# Side-chain changes in a nanobody against a bacterial cupin

The surface covered by this nanobody lay across several strands and neighbouring loops of a bacterial cupin domain-containing protein. The binder's CDR3 reached the target's N-terminal loop, an aromatic patch on the strands and an alanine- and glycine-rich loop, while CDR1, CDR2 and a framework residue met the stretch following that loop. All structures and binding effects described here were computed, not measured.

Target: MTLPEHPTFTGRVSARALRVADGDSRLVAYEVTFAAEARTHWHTHPHGQLLLVTAGVARVQLEGAPVAELGPGDSLWIPPAARHWHGAAPAGPMTHIAMQEAAADGATVTWSEPVSDTTYHHDERSTPSKGSP

Starting nanobody: QVQLQESGGGLVQAGGSLRLSCAASGTISSNYLVGWYRQAPGKEREFVATINSNGYTSYADSVKGRFTISRDNAKNTVYLQMNSLKPEDTAVYYCAVYLFSPFDFFNYSEYWGQGTQVTVSS

Predicted complex (target, then binder):
């Protein structure tokens, strides 16, 4: 049986802490590298999350919205309580910095279900009305 | 420490129902994810259903509308009600609990039960 090493990620993911919350600041920041197609489960953050892509291409989806892609230098604010996921696009690995504020009780994230291959590859629901040159 | 014991598996005809139970020894009182996973012979373990500390429930597409996850906090037990069972639901079902560390988004403790066999005959 083969499972991802971390139970709330699909595929190979590694991380380096840049900031761990302490008594004076609840800022949490991680540099996270995803192998191609690796991604988080669906999840929420009690006080939101700022993502900054530093290498590769990220795929990101807020529940109810289409999948979007972000490249190096792009950032995205994910509001509190918004269900979402993020990870690397198929072409190769992606690195982003993930920043969030821990709640007073220490919670930084509430994890939910895996992102299926169908959801991960689904680029649609937006109906391109095309037709422009 | 948390120890998990699944029960409720067995042999059932297609279209039938089973209810799985996962009893935990200890308290699940912080930031957590509890889930049911299954593994059929020759296949990788797959997600079935989860419930998190906020009470949000989620299901794999293959079981939506047929399976319901629920939790009884007084009994420290999570249930999986499985209705309209199909032969492709045949698998060993595992209950798992993930407890997430405060102030750190990568640290967790992971606990698994031994599994309970569900066999659905056609």
């Amino acid at each position: 049986m083969t499972l991802p090493e971390h139970p709330t990620f699909t595929g190979r993911v590694s991380a380096r802490a840049l900031r761990v919350a302490d008594g004076d600041s609840r800022l949490v920041a991680y540099e996270v590298t995803f192998a191609a197609e690796a991604r988080t489960h669906w999840h929420t953050h009690p006080h939101g999350q700022l993502l900054l892509v530093t290498a590769g291409v990220a795929r990101v989806q807020l529940e109810g919205a289409p999948v979007a892609e972000l490249g190096p230098g792009d950032s995205l604010w994910i509001p509190p309580a918004a269900r979402h996921w993020h990870g690397a696009a198929p072409a190769g690995p992606m690195t982003h910095i993930a920043m969030q504020e821990a709640a007073a009780d220490g919670a930084t994230v509430t994890w939910s279900e895996p992102v299926s291959d169908t959801t991960y590859h689904h680029d649609e629901r937006s109906t391109p009305s095309k037709g422009s040159p | 420490q948390v120890q998990l014991q699944e029960s409720g598996g067995g042999l059932v005809q297609a279209g039938g129902s089973l209810r799985l139970s996962c009893a935990a020894s200890g308290t699940i009182s912080s930031n957590y994810l509890v889930g049911w996973y299954r593994q059929a012979p020759g296949k990788e373990r797959e997600f079935v259903a989860t419930i998190n500390s906020n009470g949000y429930t989620s299901y794999a597409d293959s079981v939506k509308g047929r399976f319901t996850i629920s939790r009884d906090n007084a009994k420290n037990t999570v249930y999986l009600q499985m209705n309209s069972l199909k032969p492709e639901d045949t698998a060993v079902y595992y209950c798992a609990v993930y407890l997430f560390s405060p102030f750190d988004f990568f640290n967790y403790s992971e606990y698994w039960g031994q599994g309970t066999q569900v066999t659905v005959s056609s």

Residues are numbered sequentially along each chain, without an antibody numbering scheme. Each step was built on, and compared with, the working design, meaning the best one up to that point.

Step 1. Y108D replaced a CDR3 tyrosine that rested against the target's His6 and Pro7. The change was predicted to weaken binding, and it was left out. The variant could not be placed reliably on the target. A short, charged aspartate probably made a poor substitute for the broad aromatic face that histidine and proline rings can lie against.

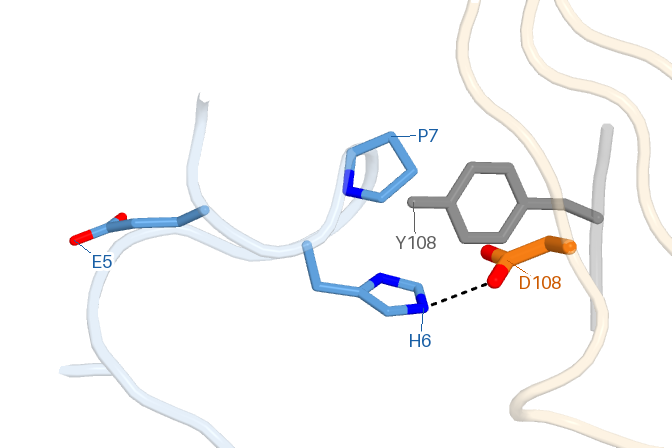
Y108D beside target Glu5, His6 and Pro7, with the old side chain gray, the new one orange and target residues blue. The close-ups each come from a single predicted structure, whose polar contacts are dashed; the text goes by what most predictions agree on, which may be fewer bonds.

Step 2. F105N exchanged a CDR3 phenylalanine that touched the target's Tyr30, Val109 and Trp111. This was expected to enhance affinity, and the variant became the working design. The asparagine gave up Trp111 but stayed against Tyr30 and Val109, hydrogen-bonding to target Gln100 and Thr108 and, through its backbone, to Tyr30. The site looked hydrophobic, but it apparently held polar partners that a phenyl ring could not satisfy.

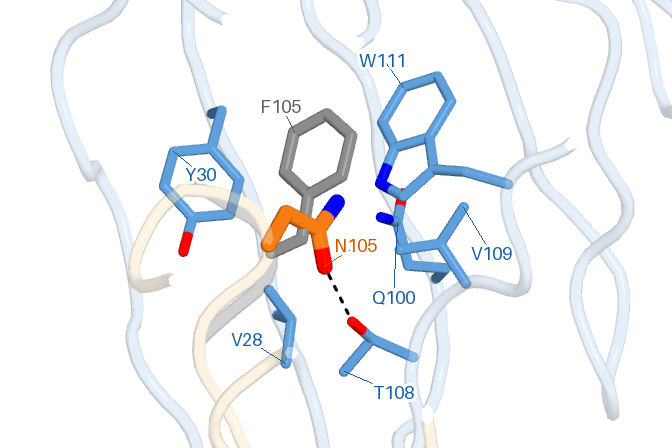
F105N among target Tyr30, Gln100, Thr108, Val109 and Trp111.

Step 3. D104N removed the charge from the neighbouring CDR3 aspartate, which was hydrogen-bonded to target Tyr30. Predicted binding was essentially unchanged, so the aspartate stayed. The asparagine made the same bond, suggesting that the tyrosine needed a polar partner but not a negative one.

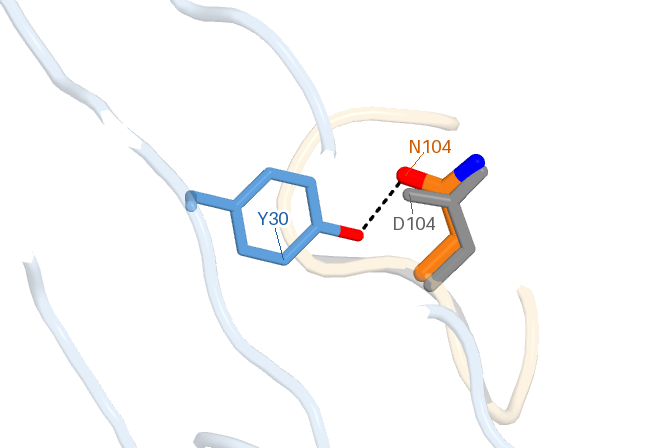
D104N next to target Tyr30.

Step 4. L33I/P102L/F106P altered CDR1 and CDR3 together. The binder's Leu33 had touched target Trp111 and Ser112, its Pro102 had met Gly106, and its Phe106 had nestled among His6, Phe9, Ala15 and Tyr30. A large loss of affinity was predicted, and none of the changes was kept. No dependable bound arrangement emerged. Replacing the well-surrounded phenyl ring with proline, which also restricts the backbone, was a plausible cause, though the effects of the three changes could not be separated.

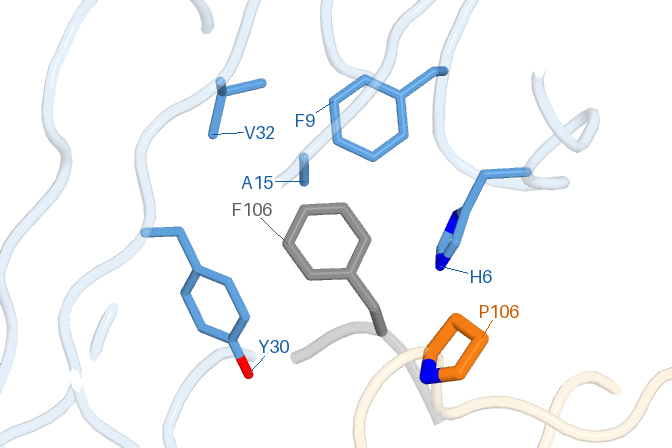
F106P laid onto the earlier design's pose, near target His6, Phe9, Ala15, Tyr30 and Val32.

Step 5. S58A/F103Y/D104S combined a CDR2 change with two in CDR3. The binder's Ser58 had touched and hydrogen-bonded to target Glu113, and its Asp104 had bonded to Tyr30. Its Phe103 had lain against target Ala21, Ala102 and Gly106, with a backbone-to-backbone hydrogen bond to the glycine. Together, the changes were predicted to strengthen binding greatly, and all entered the working design. Ala58 still touched Glu113 without the hydrogen bond, and Tyr103 reproduced the phenylalanine's contacts. Ser104 kept the Tyr30 bond and added one from its backbone to target Thr108. That addition may have helped seat CDR3, but the gain could be credited only to the set.

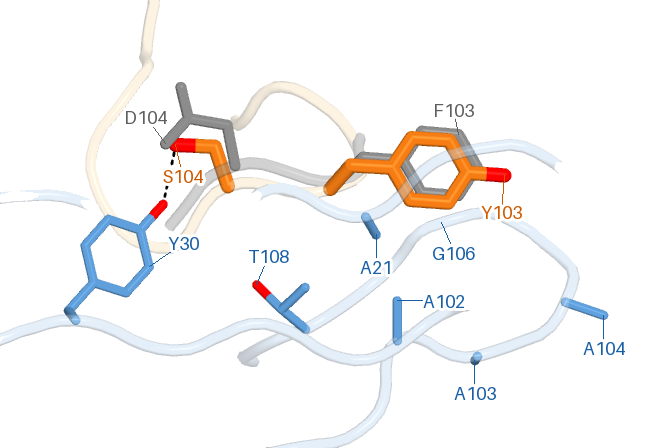
F103Y and D104S with target Ala21, Tyr30, Ala102, Gly106 and Thr108.

Step 6. N31F/F100E/S104T involved the binder's Asn31 in CDR1, hydrogen-bonded to the backbone of target Val109; its Phe100 in CDR3, set against Thr8 and Trp111; and its Ser104, bonded to Tyr30 and Thr108. The combination was expected to reduce affinity sharply and was dropped. Its position on the target was uncertain. Phenylalanine could not supply the asparagine's side-chain hydrogen bond, glutamate would have put charge beside a tryptophan ring, and threonine added a branch. Any of these might have contributed.

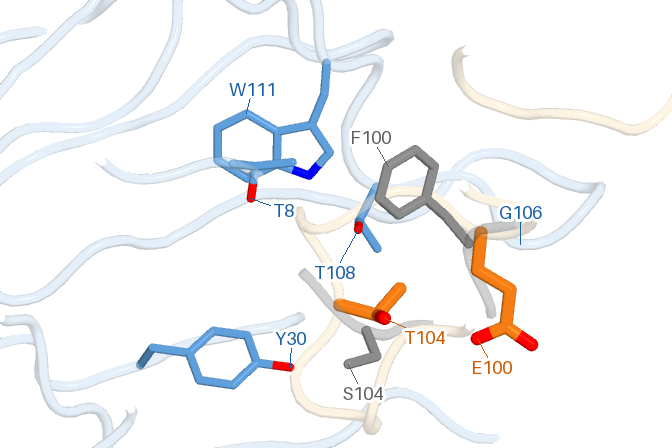
S104T and F100E laid onto the earlier design's pose, with target Thr8, Tyr30, Thr108 and Trp111.

Step 7. S53N enlarged a CDR2 serine that only grazed target Thr110. Binding was predicted to weaken, and the serine was retained. The asparagine made equally marginal contact with Thr110, so the interface offered no clear explanation.

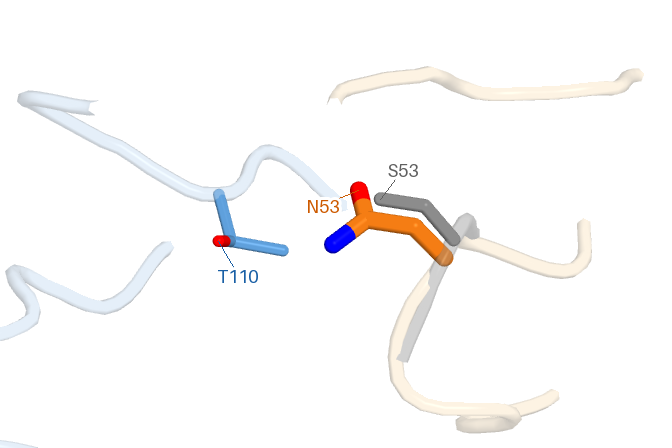
S53N near target Thr110.

Step 8. N105S shortened the CDR3 asparagine that touched target Tyr30 and Val109 and hydrogen-bonded to Tyr30, Gln100 and Thr108. Expected affinity hardly moved, and the working design kept its asparagine. Serine lost the Val109 contact but preserved the hydrogen bonds. As in step 2, polar pairing seemed to matter more here than bulk.

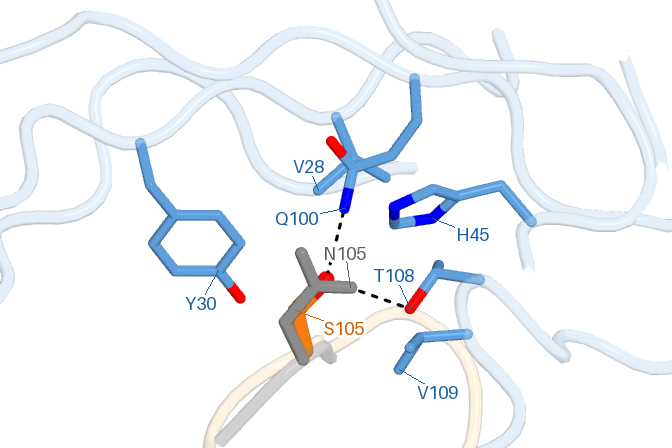
N105S with target Tyr30, Gln100, Thr108 and Val109.

Step 9. Y103K put a flexible, charged chain in place of the CDR3 tyrosine lying against target Ala21, Ala102 and Gly106. It was predicted to weaken binding severely and was not adopted. The backbone bond to Gly106 survived, but the packing disappeared, as did the bond from the binder's Ser104 backbone to target Thr108. The ring had probably both covered these small nonpolar residues and steadied the adjoining part of CDR3.

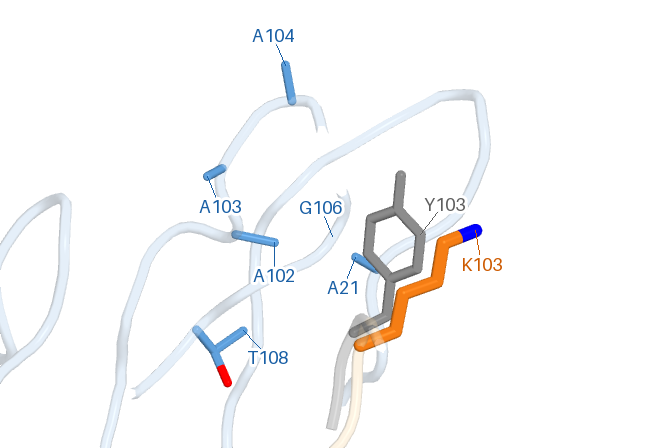
Y103K beside target Ala21, Ala102, Gly106 and Thr108.

Step 10. V34I added a methyl group to a CDR1 valine that had no persistent contact with the target. Stronger binding was predicted, and isoleucine was carried forward. It made no lasting target contact either, so the contacts did not account for the gain. Better packing within the nanobody was one possibility.

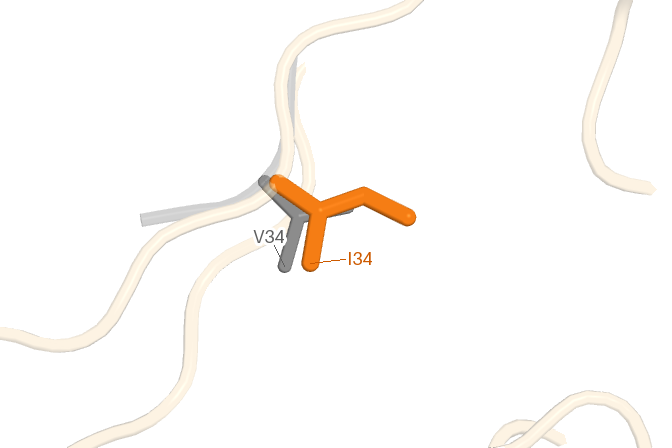
V34I, with no target residue close enough to be drawn.

Step 11. N54D/Y103I/Y108E replaced the binder's Asn54 in CDR2, which touched target Thr110, along with its Tyr103, on Ala21, Ala102 and Gly106, and its Tyr108, on His6 and Pro7. Affinity was expected to fall steeply, leaving the working design as it was. The variant had no trustworthy placement. Losing both tyrosine rings was a likely burden, in line with steps 1 and 9, although no individual change could be blamed.

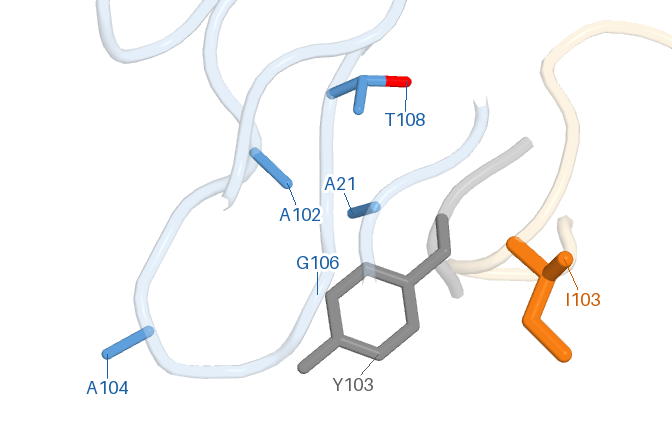
Y103I beside target Ala21, Ala102, Gly106 and Thr108.

Step 12. Y103W offered a larger aromatic group where the binder's tyrosine met target Ala21, Ala102 and Gly106. This was predicted to weaken binding, so tyrosine remained. Tryptophan kept those contacts and the backbone bond, and also reached target Asp105. The contacts alone did not explain the loss; perhaps the fused rings fitted less comfortably than a single ring.

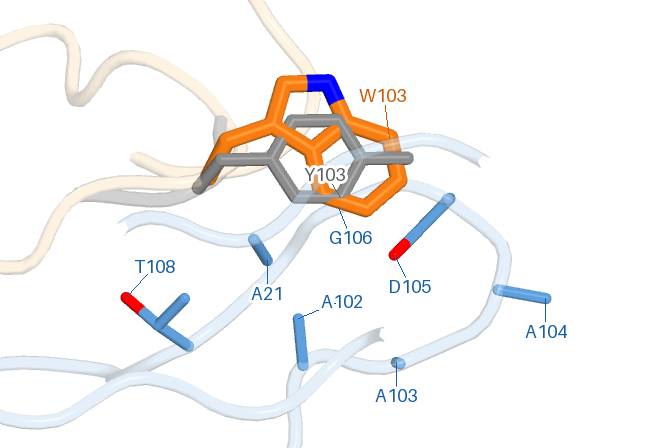
Y103W with target Ala21, Ala102, Asp105 and Gly106.

Step 13. Y103L placed a branched aliphatic side chain at the same position, in place of the ring covering target Ala21, Ala102 and Gly106. Reduced affinity was expected, and the change was set aside. Leucine held on to Ala21 and Gly106, including the backbone bond, but no longer reached Ala102. Taken with lysine and tryptophan, this suggested that the site favored the size and flatness of a six-membered ring over hydrophobicity alone.

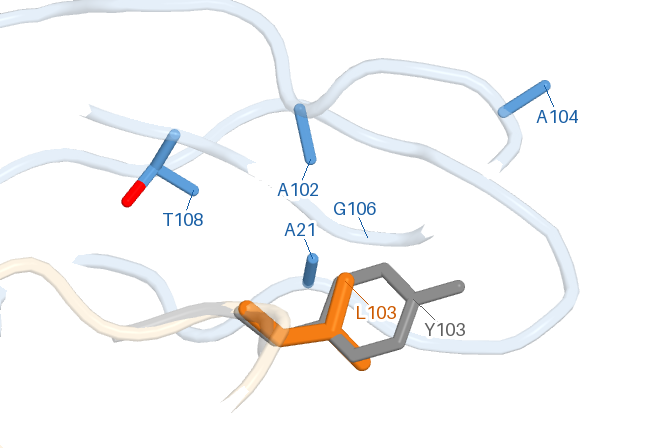
Y103L near target Ala21, Ala102 and Gly106.

Step 14. F106W enlarged the CDR3 phenylalanine that sat against target Phe9, Ala15 and Tyr30 and bonded through its backbone to His6. Binding was predicted to stay about the same, and phenylalanine was kept. Tryptophan retained that packing, extended it to target Leu3, Pro4 and His6, and hydrogen-bonded to the Pro4 backbone, though its own backbone bond to His6 was gone. Nearby, the binder's Phe100 came against His6 and its Asn105 backbone bonded to that histidine, while its Tyr103 gained a backbone bond to target Ala21 but lost Ala102. The loop seemed to accommodate the larger ring by shifting, with gains and losses cancelling.

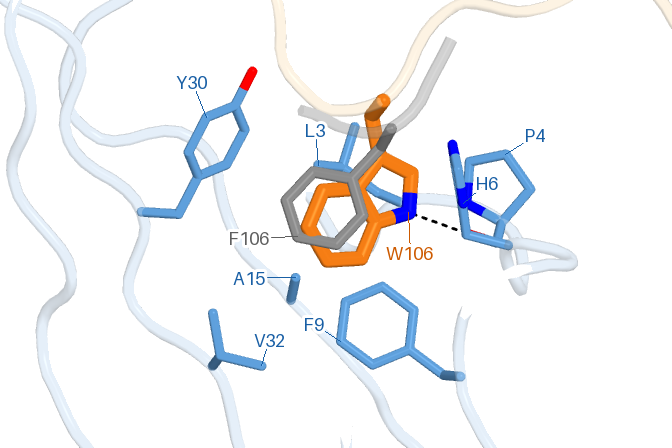
F106W among target Leu3, Pro4, His6, Phe9, Ala15 and Tyr30.

Step 15. L33F introduced a ring at the CDR1 leucine that touched target Ser112. The change was expected to reduce affinity substantially and was not retained. Phenylalanine kept Ser112 and also reached target His41. The extra contact did not explain the loss, but a bulky, rigid ring may have crowded this part of the interface.

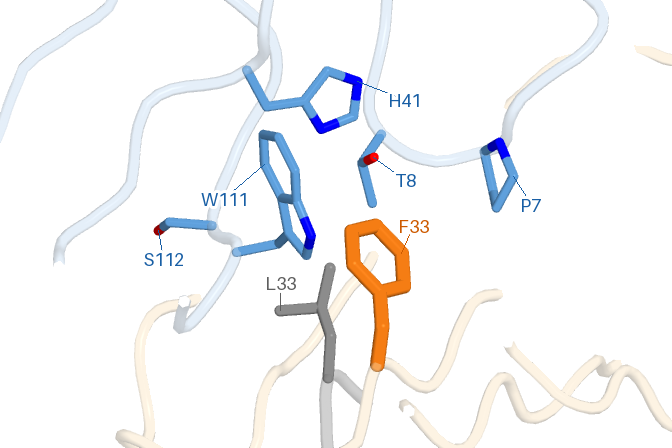
L33F with target His41, Trp111 and Ser112.

The best design overall was the one reached in step 10, carrying V34I/S58A/F103Y/D104S/F105N. It was predicted to bind far more strongly than the starting nanobody, with a confidently modelled interface.

Final nanobody: QVQLQESGGGLVQAGGSLRLSCAASGTISSNYLIGWYRQAPGKEREFVATINSNGYTAYADSVKGRFTISRDNAKNTVYLQMNSLKPEDTAVYYCAVYLFSPYSNFNYSEYWGQGTQVTVSS

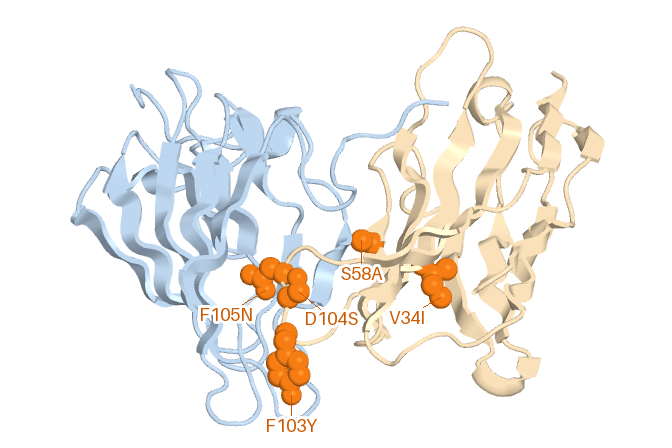
The final complex, with the target pale blue, the binder pale orange and side chains that differ from the start shown as orange spheres.

For this target, the predictions favored a CDR3 with small polar residues between aromatic ones. Binder position 103 suited tyrosine against target Ala21, Ala102 and Gly106, position 106 took phenylalanine or tryptophan against Phe9, Ala15 and Tyr30, and position 108 preferred tyrosine to aspartate on His6 and Pro7. In between, serine at 104 and asparagine or serine at 105 supplied hydrogen bonds to target Tyr30 and Thr108.

The binder's Phe100, Asn31, Asn52, Tyr56 and Phe47 completed much of the interface, on target Trp111, Val109, Thr110, Arg83 and Glu113 respectively, though none was tested alone. The predictions also favored leucine at binder position 33, isoleucine at 34 and serine at 53, while alanine at 58 belonged to a favorable combination. They argued against replacing the CDR3 tyrosines with charged residues, putting leucine or tryptophan at 103, or placing phenylalanine at 33 or 105. Larger side chains that simply touched more of the target brought no predicted gain.